Interviewer: What surface does this minibinder cover?

Designer: A largely helical, hydrophobic face of a bacterial RNA-directed DNA polymerase. Every structure and outcome here is computed, so changes in binding reflect how a model judges each mutant's interface, with nothing measured.

Interviewer: The target sequence is MVIMQQPPEITVAYLFTEHLAKSPRLMEMILERGNMFKALARVRGNKGAPGIDKMTLEQLPGYLKRHWPKIREDLLNGRYKPSPVRRKEIPKPGGGVRLLGIPTVLDRLIQQAIGQVLQEIWDPDQRHI

The binder starts as DLLELLVVSLRYMLWQPEADADDDTQEVRERMSREIARAYDDAGGDIEAFIAAVERIIDKYRDKLSRKRQRKLRRLLRRARRRLLRR

Modelled complex:
């Protein structure tokens, strides 16, 4: 049996990233170098398994060095498409399985960067004097 | 612009995967995201009307959307209302 590879249909992630590209002030805040550097440090500090593309956290900085200009362009123009999560089964004590979804490390980075900006805007009182 | 910030934030929360990935489906989250975008267009800049529309959307999907995601969405709506009251 041959599984035909087709482009995925519009997903909730693509619908969001396409919408975000229409908000250039937010996108500039998200893609600002300091925000991206903070997000990278946070994702690397959280550790975790690779997603479907098998890229590790150790490989991520080198990947960004080579590909960041295109990734940035895709985000700005609404073309960034998050990858499918990798599914992992974890046995339950009574039988059956629980399913976990593991995003790629790149998608985790982008999600972290977006979340940092949105949290700062909505909850500025987190900062203490 | 609070209304634009709110719609972006709601749709971001529908994008994020949950630890219990099978509690709500990608189809449900996609449908909700489109309905929220439609409510944003229909509100015509009226943030109170938009918030009310989003609350109805959350209630419509109460049995299909994960509890954790429902709590996050409602918390965001409360924050938006608090900002309106401080004006």
């Amino acid at each position: 049996m041959v599984i035909m590879q087709q482009p995925p249909e519009i997903t909730v992630a693509y619908l969001f990233t396409e919408h975000l590209a229409k908000s250039p002030r937010l996108m500039e805040m998200i893609l600002e170098r300091g925000n991206m550097f903070k997000a990278l440090a946070r994702v690397r500090g959280n550790k975790g398994a690779p997603g479907i593309d098998k890229m590790t956290l150790e490989q991520l900085p080198g990947y960004l060095k080579r590909h960041w200009p295109k990734i940035r362009e895709d985000l700005l123009n609404g073309r960034y498409k998050p990858s499918p999560v990798r599914r992992k089964e974890i046995p339950k004590p009574g039988g059956g399985v629980r399913l976990l979804g593991i995003p790629t490390v790149l998608d985790r980075l982008i999600q972290q960067a977006i979340g940092q900006v949105l949290q700062e805007i909505w909850d500025p009182d987190q900062r203490h004097i | 612009d609070l209304l634009e910030l709110l719609v972006v934030s709601l749709r971001y929360m529908l994008w994020q995967p949950e630890a219990d990935a099978d509690d709500d489906t990608q189809e449900v989250r996609e449908r909700m995201s489109r309905e929220i975008a439609r409510a944003y267009d229909d509100a015509g800049g009226d943030i109170e009307a938009f918030i009310a529309a989003v609350e109805r959307i959350i209630d419509k999907y109460r049995d299909k959307l994960s509890r954790k995601r429902q709590r996050k969405l409602r918390r965001l709506l409360r924050r938006a209302r608090r900002r309106l009251l401080r004006r």

How do they meet?

Designer: The binder's first helix lies across the face, with Tyr12 and Trp15 against target Phe16 and Ile114. Its first and fourth helices gather around target Trp122, while its second reaches target Thr11 and Val12. Each mutant is built on and compared with the reference, the best design so far.

Interviewer: What does D23A+E30L do?

Designer: Predicted affinity is higher, and this becomes the reference. On the binder's second helix, Leu30 keeps glutamate's contacts with target Thr11 and Val12 and adds Ile10 and Leu15, plausibly suiting these mostly nonpolar neighbours. Binder loop position 23 makes no lasting contact either way, but Ala21 gains a backbone hydrogen bond to target Leu99. Neither change can be credited alone.

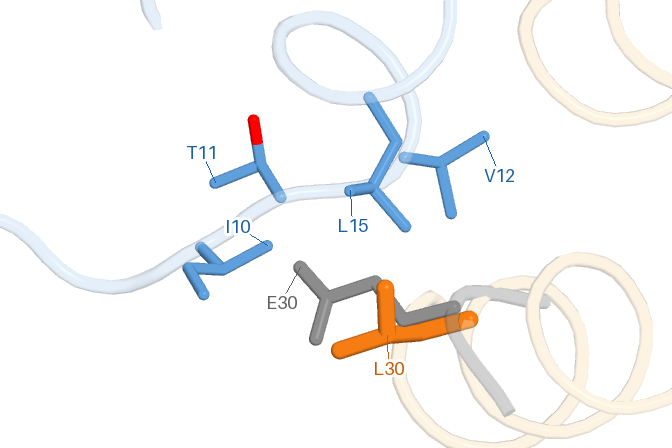
E30L beside target Ile10, Thr11, Val12 and Leu15, with the old side chain gray, the new one orange and target residues blue. Each close-up shows one of several predicted models, with close polar atoms joined by dashes; the text follows the consensus of the predictions, so the two can differ.

Interviewer: And V8N+D22S?

Designer: A large predicted loss. Binder Val8, in the first helix, rests on target Phe16 and His19. Asparagine instead meets Leu20 and Leu26 and hydrogen-bonds to Ser23, probably a poor trade in such greasy surroundings. The binder's loop change also loses a faint contact with target Leu99.

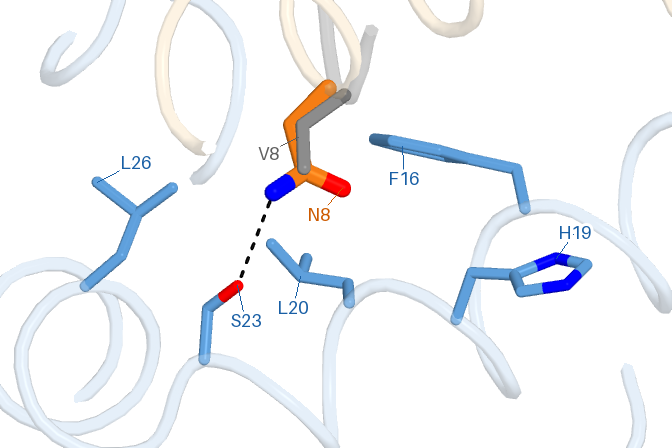
V8N with target Phe16, His19, Leu20, Ser23 and Leu26.

Interviewer: How about R11H+Q16T+Q26D?

Designer: It underperforms in silico. Binder His11 settles against target Phe16, but Thr16 in the loop and Asp26 in the second helix lose their predecessors' light contacts. The binder shifts, and its Trp15 leaves target Ala13, Phe16 and Pro82, which may explain the loss.

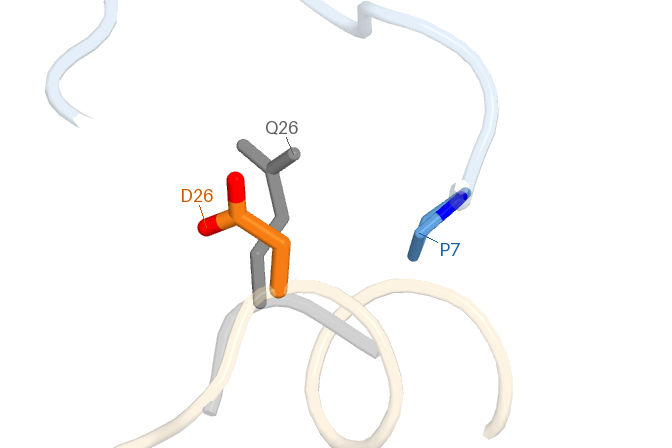
Q26D near target Pro7, with the old binder laid onto the new pose.

Interviewer: What happens with L14K?

Designer: Predicted affinity is much lower, and the model cannot place the binder reliably. Binder Leu14 only grazes target Val12, so contacts explain little. Perhaps leucine supports the binder's own fold.

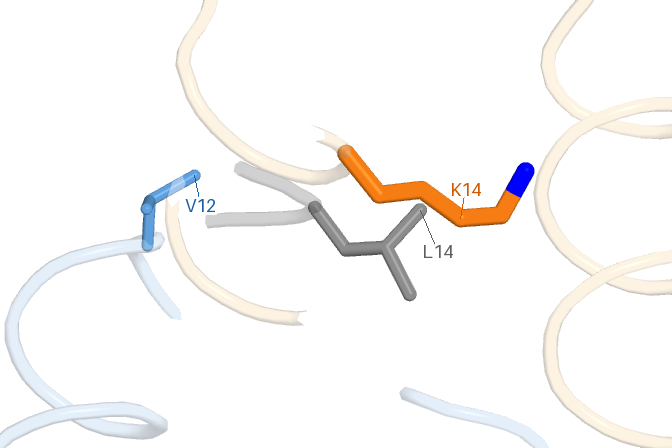
L14K beside target Val12.

Interviewer: S9N+Q16L+L30W?

Designer: The predicted effect is strongly negative. Binder Ser9 touches and hydrogen-bonds to target Trp122, whereas asparagine meets Leu118 instead. Binder Leu16 gains packing on target Gln111, but the bulky Trp30 loses Ile10 and Leu15. Either lost interaction could matter.

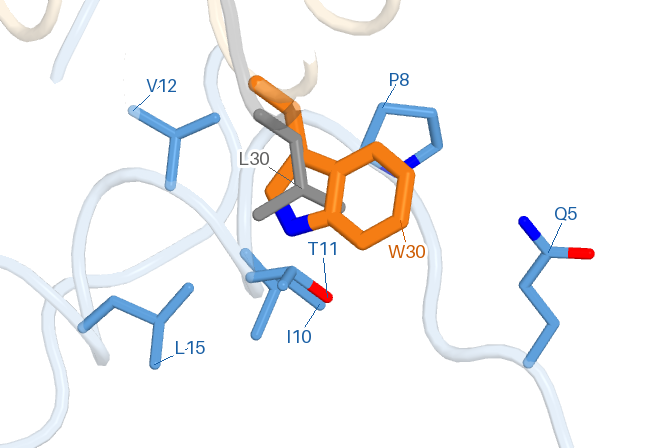
L30W with target Gln5, Pro8, Ile10, Thr11, Val12 and Leu15.

Interviewer: What about Y12G+W15T?

Designer: It underperforms badly in silico, with no dependable pose. Binder Tyr12 sits against target Phe16, Ile114, Gly115 and Leu118 and hydrogen-bonds to the backbone of Gln111 and Gly115. Binder Trp15 spans target Ala13, Phe16, Pro82, Gln111 and Ile114. Removing both rings presumably hollows out the interface.

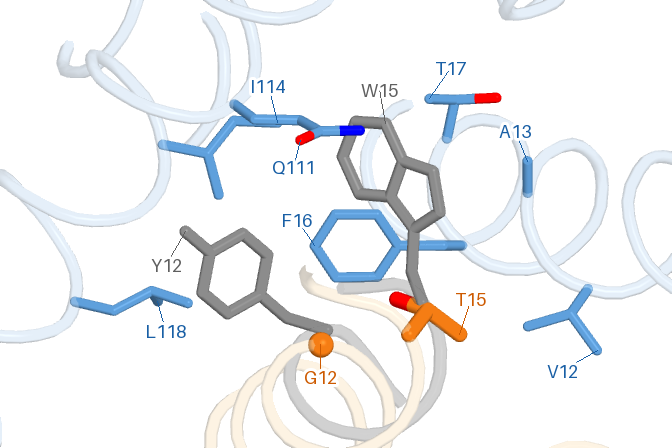
Y12G+W15T with target Val12, Ala13, Phe16, Thr17, Gln111, Ile114 and Leu118.

Interviewer: And A21P?

Designer: A predicted loss. The binder's loop still touches target Leu99 and Leu100, but its backbone hydrogen bond to Leu99 disappears. Proline has no amide hydrogen and restricts the backbone, either of which could break that bond.

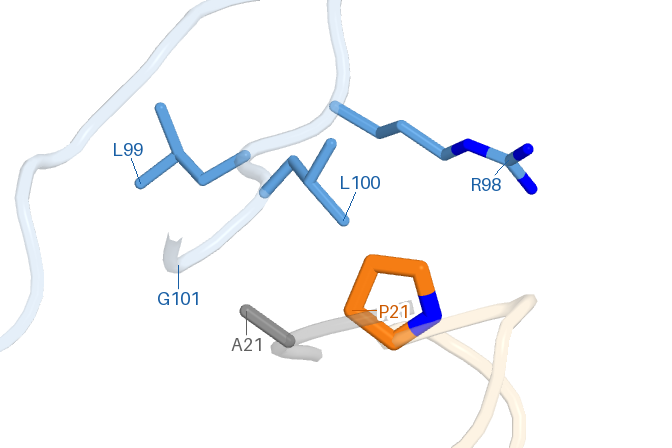
A21P beside target Arg98, Leu99, Leu100 and Gly101.

Interviewer: How does E4D+L6K fare?

Designer: Predicted affinity is far lower, and the binder's placement is uncertain. In its first helix, Glu4 hydrogen-bonds to target Ser23 and Leu6 leans on Trp122. Aspartate may fall short, and lysine brings charge into a hydrophobic cluster.

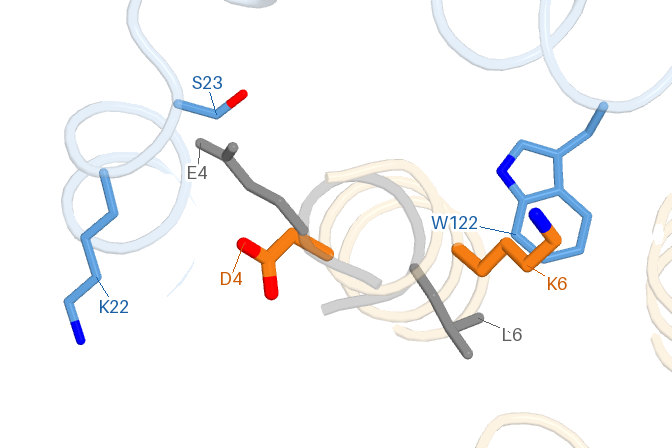
E4D+L6K with target Lys22, Ser23 and Trp122.

Interviewer: L5Y+L76K+R79Y?

Designer: The predicted effect is neutral, so the reference stays. Binder Tyr5 keeps target Ile121 and trades Trp122 for Leu26. On the binder's fourth helix, Lys76 loosens leucine's contact with target Trp122, while Tyr79 swaps a salt bridge to Asp123 for a hydrogen bond to Trp122's backbone. Gains and losses may cancel.

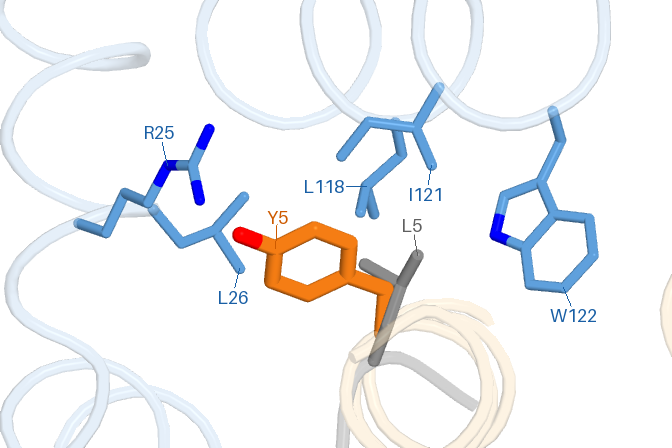
L5Y with target Arg25, Leu26, Leu118, Ile121 and Trp122.

Interviewer: What does R11L do?

Designer: It outperforms the reference in silico and replaces it. Binder Arg11 only brushes target Leu15, Phe16 and His19, while leucine packs against the latter two. An uncharged, compact side chain probably suits those rings. Elsewhere, binder Trp15 trades target Ile114 for Tyr80, and Ala21 loses its backbone bond to target Leu99.

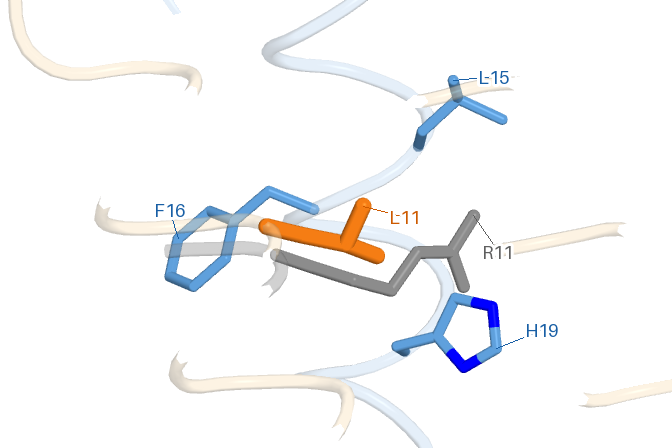
R11L with target Leu15, Phe16 and His19.

Interviewer: And V8M+Y12L?

Designer: A steep predicted loss. Binder Met8 loses valine's contact with target Leu20. Binder Leu12 retains tyrosine's packing partners but, lacking a hydroxyl, loses both bonds to the target backbone. The pose shifts, suggesting that hydrophobic contact alone may not hold this helix in place.

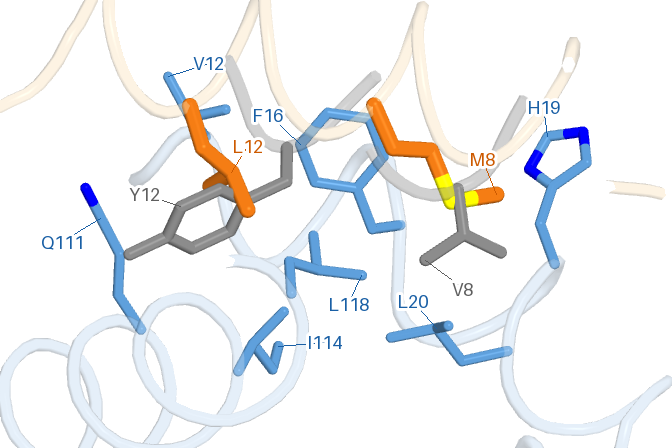
V8M+Y12L with target Val12, Phe16, His19, Leu20, Gln111, Ile114 and Leu118.

Interviewer: What about L5R+L14I+A80G?

Designer: Predicted affinity is lower. Binder Arg5 merely skims target Ile121, Trp122 and their neighbours, where leucine nestles in. Binder Ile14 loses a faint touch on target Val12, and Gly80 retains little contact with Trp122. Looser packing around that tryptophan is a plausible cause.

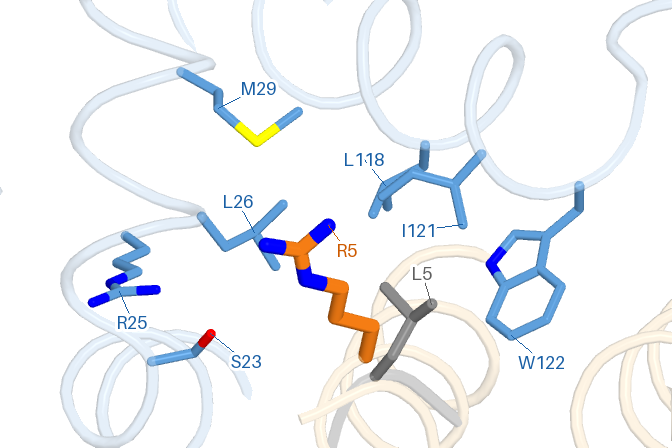
L5R with target Ser23, Arg25, Leu26, Met29, Leu118, Ile121 and Trp122.

Interviewer: V7Y+L11W+Q26Y?

Designer: The predicted effect is sharply negative. Binder Tyr7 adds a hydrogen bond to target His19, Trp11 adds packing on target Val12 and Leu15, and Tyr26 bonds to target Pro8's backbone. Yet binder Leu6 and Ser9 lose their packing on target Trp122. Together, the larger rings may lever the first helix away.

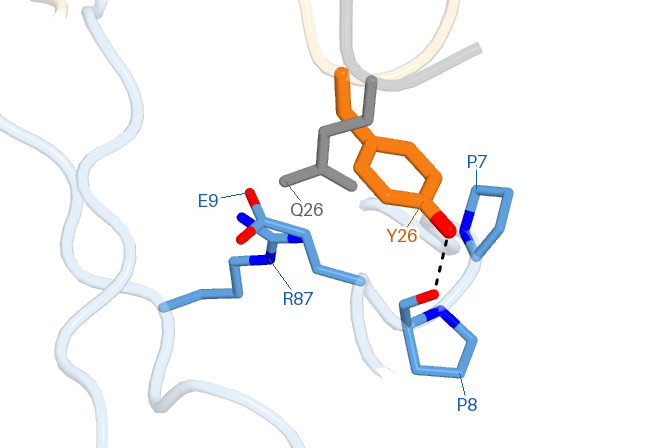
Q26Y with target Pro7, Pro8, Glu9 and Arg87.

Interviewer: How about L11F+L30Q?

Designer: Predicted affinity is essentially unchanged, and the reference stands. Binder Phe11 keeps target Phe16 and His19 and adds Leu15. Binder Gln30 leaves target Pro8, Thr11 and Val12 for Glu9. The changes may offset each other, or both may be tolerated.

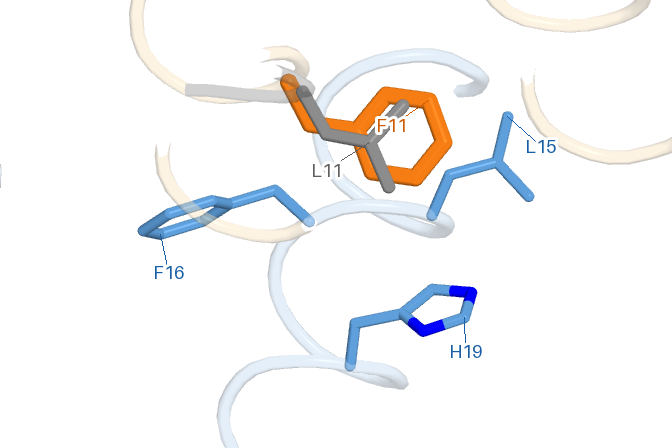
L11F with target Leu15, Phe16 and His19.

Interviewer: And Q26L+R79V+R83L?

Designer: It underperforms by a wide margin in silico. Binder Leu26 meets target Glu9 instead of Pro8, and Val79 keeps Trp122 but loses the Asp123 salt bridge. Binder Leu83 gives up arginine's hydrogen bond to target Ile121's backbone and most of its packing. I suspect that change, since an earlier mutant loses the salt bridge without net cost.

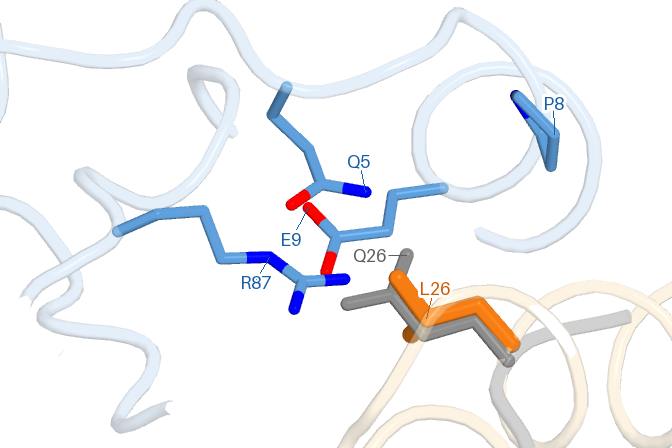
Q26L with target Gln5, Pro8, Glu9 and Arg87.

Interviewer: What happens with A21P+D22N+R79L?

Designer: A predicted gain, making this the reference. Binder Leu79 stays on target Trp122 while binder Arg75 takes over the salt bridge to Asp123. In the binder's loop, Pro21 grazes target Arg98, and position 22 still has no stable contact. Proline may cost less now that the Leu99 bond is already gone, though no change is isolated here.

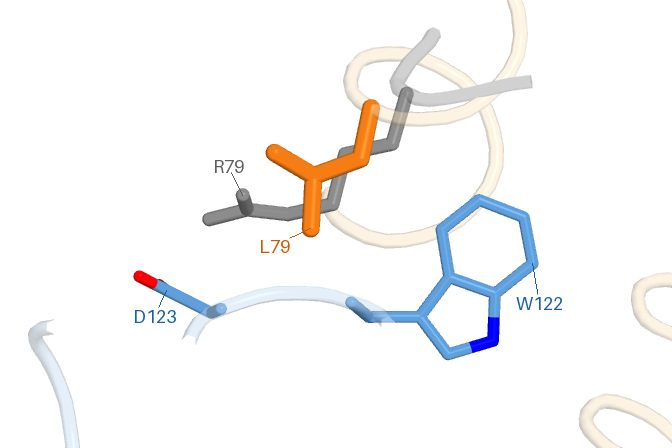
R79L with target Trp122 and Asp123.

Interviewer: L30M+S33A?

Designer: There is no appreciable predicted gain or loss, so neither is kept. Binder Met30 adds target Pro8 and Leu15 to leucine's contacts, and Ala33 touches target Val12 just as serine does. This edge seems tolerant.

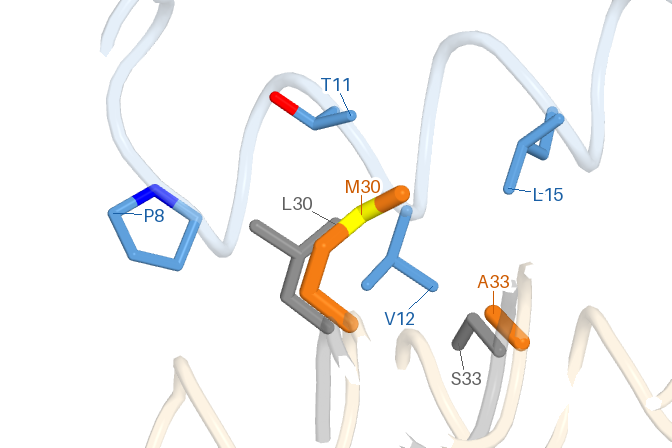
L30M+S33A with target Pro8, Thr11, Val12 and Leu15.

Interviewer: Which design is best overall?

Designer: The one carrying R11L+A21P+D22N+D23A+E30L+R79L, with a confidently modelled interface and much higher predicted affinity than the start. Its sequence is DLLELLVVSLLYMLWQPEADPNADTQEVRLRMSREIARAYDDAGGDIEAFIAAVERIIDKYRDKLSRKRQRKLRRLLRLARRRLLRR

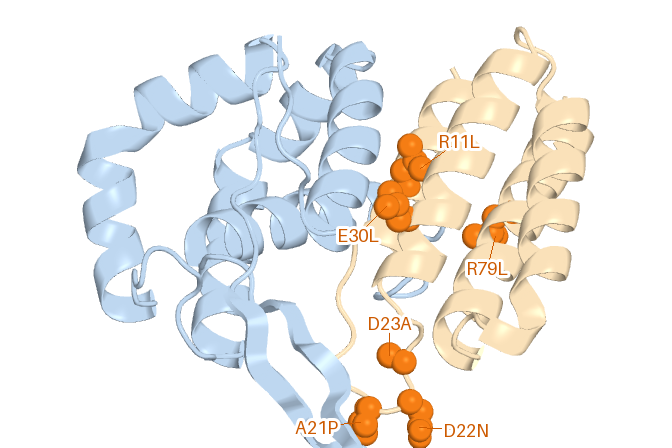
The final complex, with the target pale blue, the binder pale orange and side chains that differ from the start as orange spheres.

Interviewer: So what does this target want?

Designer: The predictions favor binder Tyr12 and Trp15 around target Phe16, with the tyrosine bonding to the target backbone. Beside them, they favor compact hydrophobic residues at binder positions 8 and 11, and leucine or methionine at 30. Target Trp122 is well served by a collar of binder leucines at 2, 5, 6, 76 and 79, plus Ala80, with hydrogen bonds from binder Ser9 to Trp122 and from Arg83 to target Ile121. Binder Arg75 pairs with target Asp123.

They argue against lysine at binder position 14 and against proline where a backbone bond is in use. Mostly from combined changes, they also warn against stripping the central aromatics, making the first helix's hydrophobic face polar, or adding several large rings at once.